User: How does a binder grip a surface where greasy side chains lie among charges of both signs? The target is a cupin domain-containing protein from Alphaproteobacteria, and the binder is a 90-residue helical minibinder.

Target: MVVASRSGAKLNMNIAALKEKLAADGFREIDVLEWEADRFNETHSHPYTARAYILSGTLTVDCGTEATTCGKGDEFTLEPNIPHTERAGPEGVKFVFGIKR

Starting binder: NPEIEAKAEKIAKVAYPLLQEAAKKYKKKLNITEKEVARLSYLALEREVEEGLSLAELIEVLTSKISIQAPNLAYEVLEEIVEKAIKKVN

Model: It has to cover nonpolar patches while leaving nearby charges with partners or water. Every structure and binding effect here is a computed prediction, not a measurement. Each variant is built on and compared with the incumbent, the best design so far.

User: What does Q69W+Y75I do?

Model: It is predicted to impair binding. On helix 3, W69 keeps glutamine's backbone hydrogen bond to target R39 and adds contacts with target D31 and L33. On helix 4, I75 still meets target P47 but loses tyrosine's contacts with Y48 and R101, which may outweigh those gains.

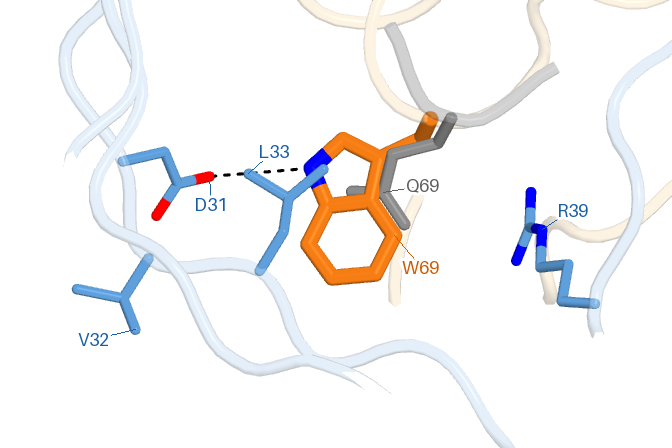
Q69W near target D31, L33 and R39, with the old side chain gray, the new orange and target residues blue. Throughout, dashed lines are the polar contacts of just the one model drawn; only those that persist from model to model count as bonds in the text.

User: And S64G, on helix 3?

Model: Predicted affinity is about the same. Serine's hydrogen bond to target R101 disappears, so it seems to contribute little.

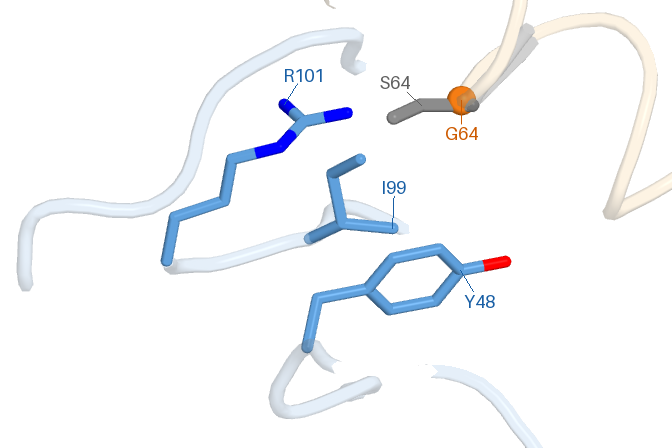
S64G with target Y48, I99 and R101.

User: What about L43F, on helix 2?

Model: It ranks about level. Leucine only grazes target D31, and phenylalanine finds no lasting contact, so little is at stake.

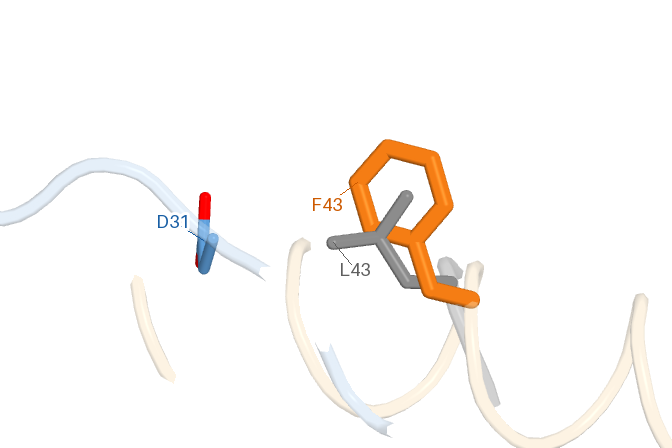
L43F with target D31.

User: How does K65N fare, on helix 3?

Model: Predicted binding is essentially unchanged. Lysine packs against target E29 and forms a salt bridge with it, whereas asparagine hardly reaches it. That ion pair appears dispensable.

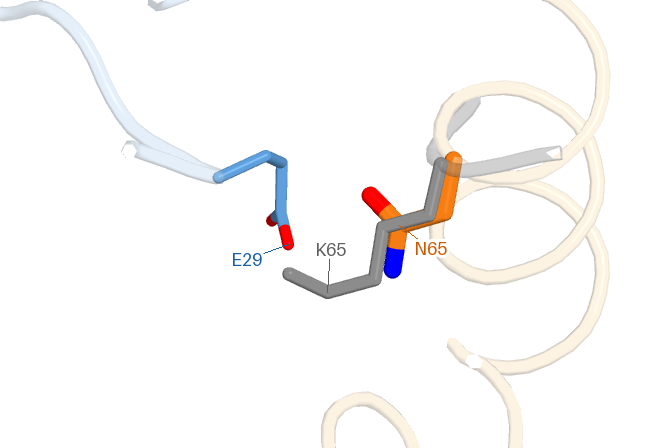
K65N with target E29.

User: What happens with L40F+R47Q, both on helix 2?

Model: This is a far better predicted binder and becomes the incumbent. Where leucine only brushed target D31, F40 packs against target L33. R47 paired with target E29 but sat near the positive target R28; neutral Q47 hydrogen-bonds to E29 and rests against it, though binder K65 loses its own bridge to E29. Added nonpolar contact and reduced repulsion are both plausible causes, and neither mutation is tested alone.

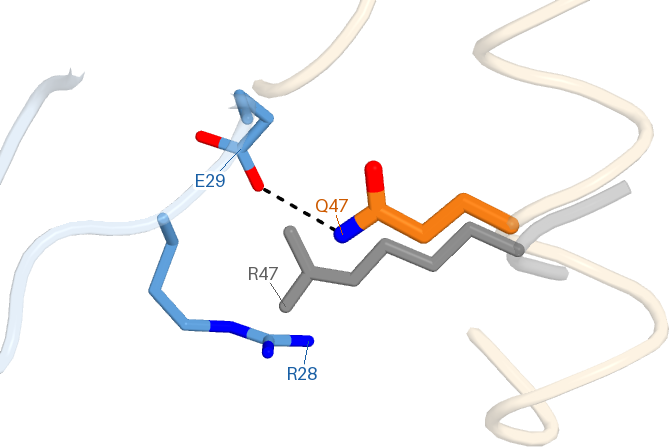
R47Q with target R28 and E29.

User: What follows from L43A+E51P, on the same helix?

Model: The variant ranks lower. A43 loses a marginal contact with target D31, while P51 gives up the salt bridge to target R28 and may distort the helix. Binder K65 regains its bridge, but F40 and Q47 no longer pack against the target.

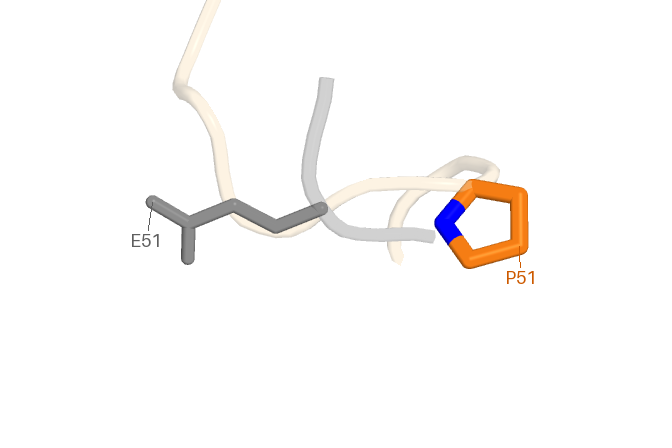
E51P, with the old binder laid onto the new pose and no target residue near enough to draw.

User: And K65R+Q69R?

Model: Predicted affinity is much lower. R65 lies against target E29 as lysine does. R69 keeps the backbone bond to target R39, but loses glutamine's hydrogen bond to target W35 and brings positive charge near that arginine, a likely penalty. F40 and Q47 also lose their packing.

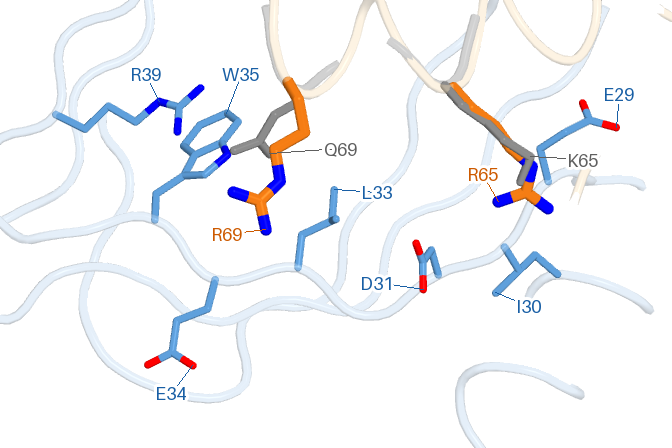
Q69R and K65R with target E29, L33, W35 and R39.

User: What about R39K, on the binder's helix 2?

Model: It is expected to reduce affinity sharply. Lysine retains the salt bridge to target D31, yet packing by binder F40, Q47 and E60 is lost. Perhaps arginine's longer reach and flat, multiply hydrogen-bonding tip set a geometry that charge alone cannot hold.

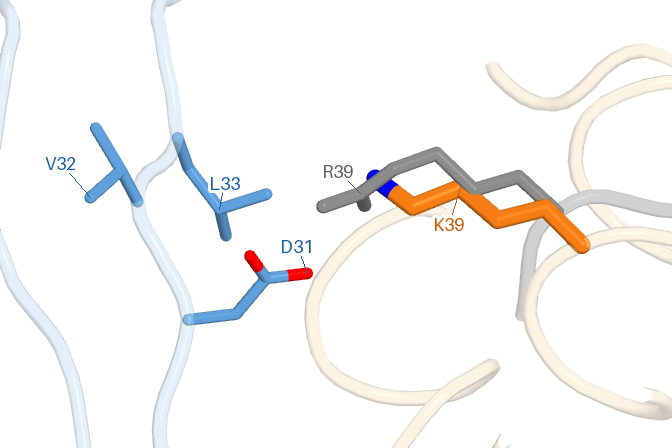
Binder R39K with target D31, V32 and L33.

User: How about N31G+E60D?

Model: It is a poorer predicted binder. In a binder loop, G31 keeps the backbone bond to target R39 but loses asparagine's packing. On helix 3, the shorter D60 likewise keeps a backbone bond to target R101 while losing the salt bridge and packing. Either shortening could be responsible.

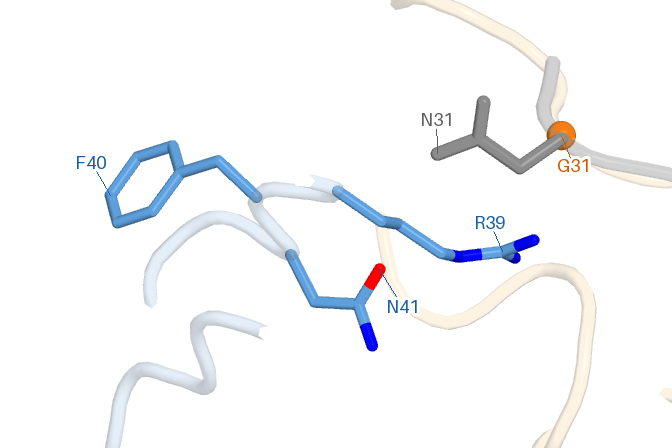
N31G with target R39, F40 and N41.

User: What does L43I+Y75L do?

Model: Predicted affinity is lower. I43 skims target D31 just as leucine does, while L75 keeps target P47 but loses Y48, and binder Q47 leaves target E29. Both aliphatic replacements of Y75 lose Y48, suggesting that the ring matters, although each comes with a second mutation.

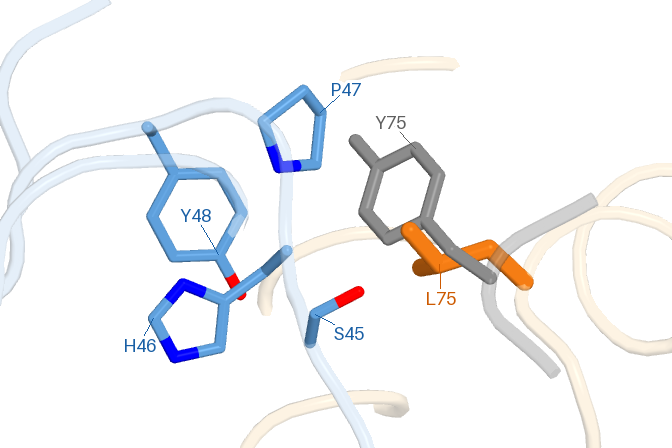
Y75L with target H46, P47 and Y48.

User: And R39A+E60D in the binder?

Model: The pair is predicted to impair binding severely. A39 cannot bridge to target D31, and D60 again holds target R101 only through a backbone bond. With two ion pairs gone, along with contacts from F40 and Q47, the blame cannot be divided.

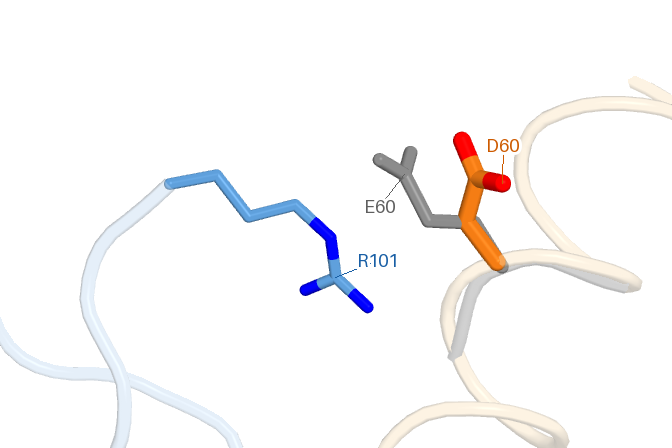
E60D with target R101.

User: What about the binder mutations N31F+R39D?

Model: This variant ranks lower. F31 packs against target R39 but lacks asparagine's backbone bond. D39 loses the bridge to target D31, an acid it would presumably repel, and F40 and Q47 again lose their contacts.

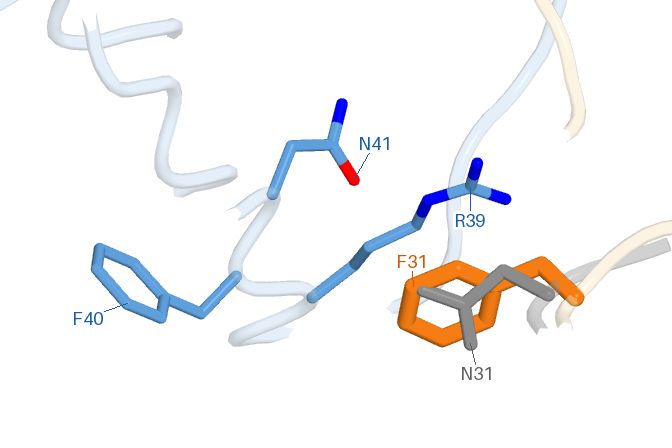
N31F with target R39, F40 and N41.

User: And binder R39D alone?

Model: It ranks far below the incumbent. The bridge to target D31 vanishes, with the same losses at F40 and Q47, so this mutation is costly by itself. The milder drop alongside N31F hints that a ring against target R39 partly compensates.

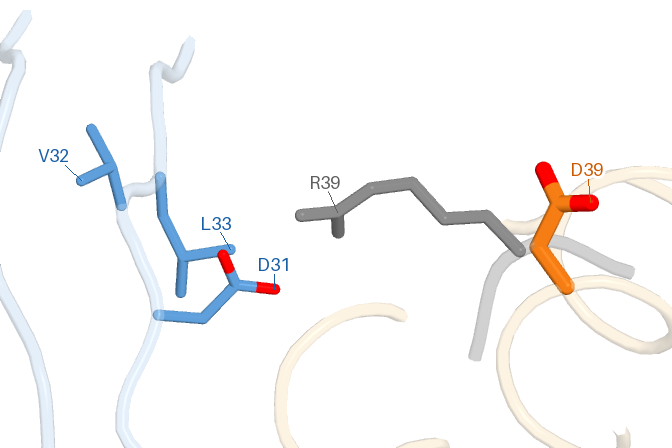
Binder R39D with target D31, V32 and L33.

User: What happens with N72F, in the loop before helix 4?

Model: It is a much poorer predicted binder. Asparagine lies against target E42 and hydrogen-bonds to its backbone; phenylalanine cannot supply that bond and makes no stable contact. F40 and Q47 disengage too, so N72 may help position the whole binder.

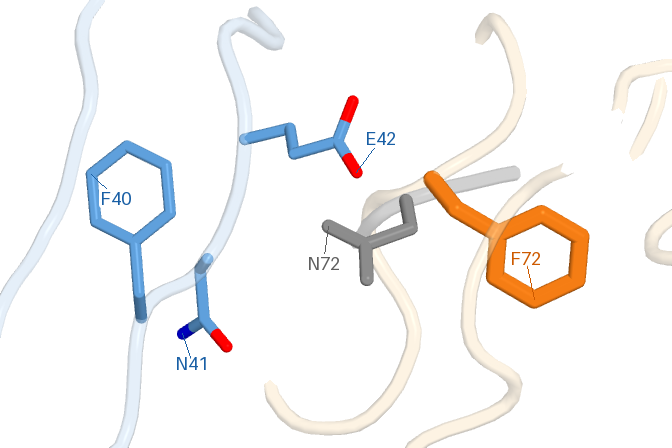
N72F with target F40, N41 and E42.

User: How does S64G fare in the current incumbent?

Model: Predicted affinity again hardly moves. Glycine gives up packing against target Y48 and the bond to target R101, while binder Y75 picks up target H46. Serine looks optional in both backgrounds.

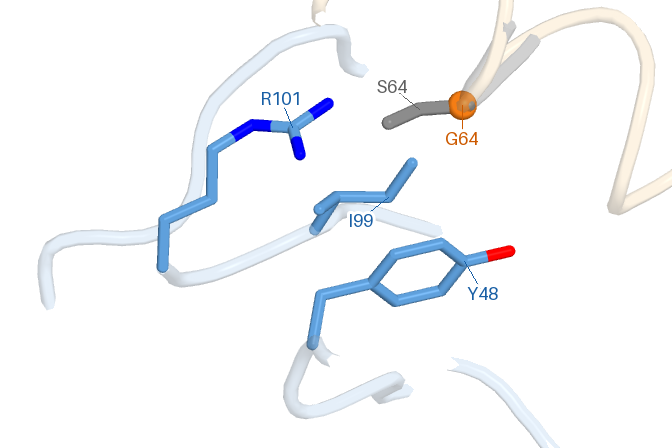
S64G beside target Y48, I99 and R101.

User: What about K65Y?

Model: It is expected to enhance affinity and becomes the incumbent. Tyrosine keeps the packing against target E29 and also reaches target F97. Binder S64 and I68 now meet target I99, and Q69 meets target L33, although F40 slips off L33. The ring probably extends nonpolar coverage in a way that lysine, asparagine and arginine do not.

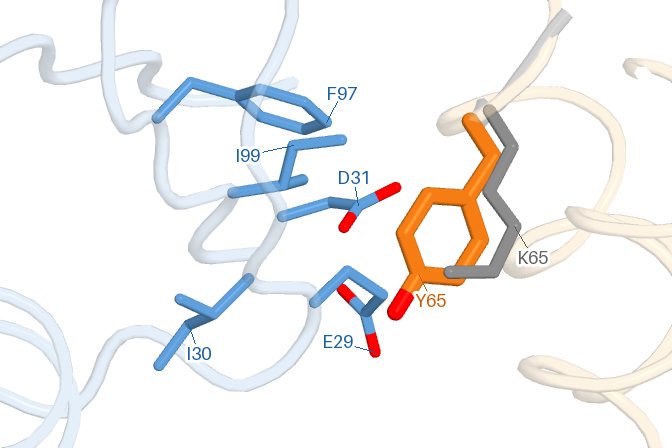
K65Y with target E29, F97 and I99.

User: And F40S+Q69W?

Model: Predicted affinity is far lower. S40 loses phenylalanine's light touch on target D31 and L33. W69 keeps the contacts with target L33 and R39 but loses the hydrogen bond to target W35. That bond may matter, though the effects of the two mutations cannot be separated.

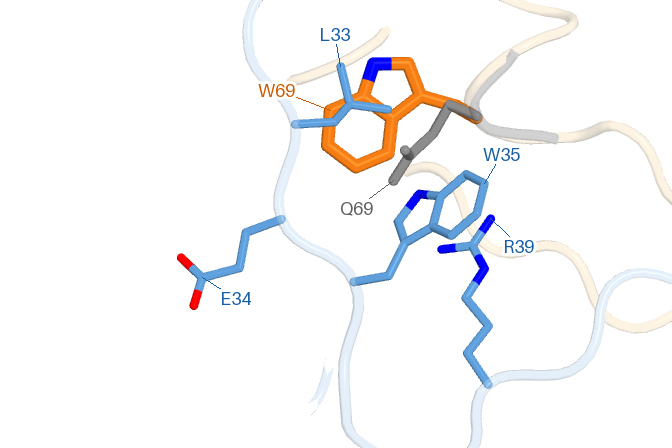
Q69W with target L33, W35 and R39.

User: Which design is best overall?

Model: The one carrying L40F+R47Q+K65Y, which ranks far above the start and has a confidently predicted interface.

Final binder: NPEIEAKAEKIAKVAYPLLQEAAKKYKKKLNITEKEVARFSYLALEQEVEEGLSLAELIEVLTSYISIQAPNLAYEVLEEIVEKAIKKVN

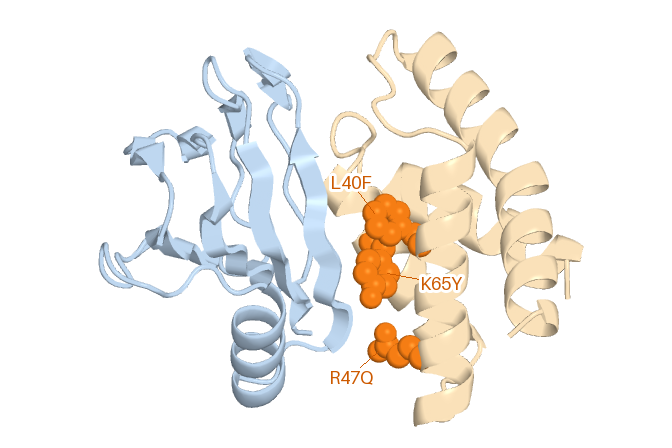
The final complex, with the target pale blue, the binder pale orange and side chains that differ from the start as orange spheres.

User: So what does this target want from a binder?

Model: The predictions favor nonpolar cover over the target's strands, with binder Y65 on F97 and I68 against L33, F97 and I99. Around this, they favor binder R39 paired with target D31, and N72 bonded to the backbone of target E42.

Support from paired mutations is less certain. It points to binder F40 near target L33, neutral Q47 at target E29, E51 opposite target R28, Q69 bonded to target W35, and aromatic Y75 over target P47 and Y48. Binder positions 43 and 64 look more tolerant.

The predictions argue against replacing binder R39, even with lysine, or putting phenylalanine at 72. More tentatively, they disfavor proline at 51, aspartate at 60, tryptophan at 69, and positive charge beside the target's R28 or R39.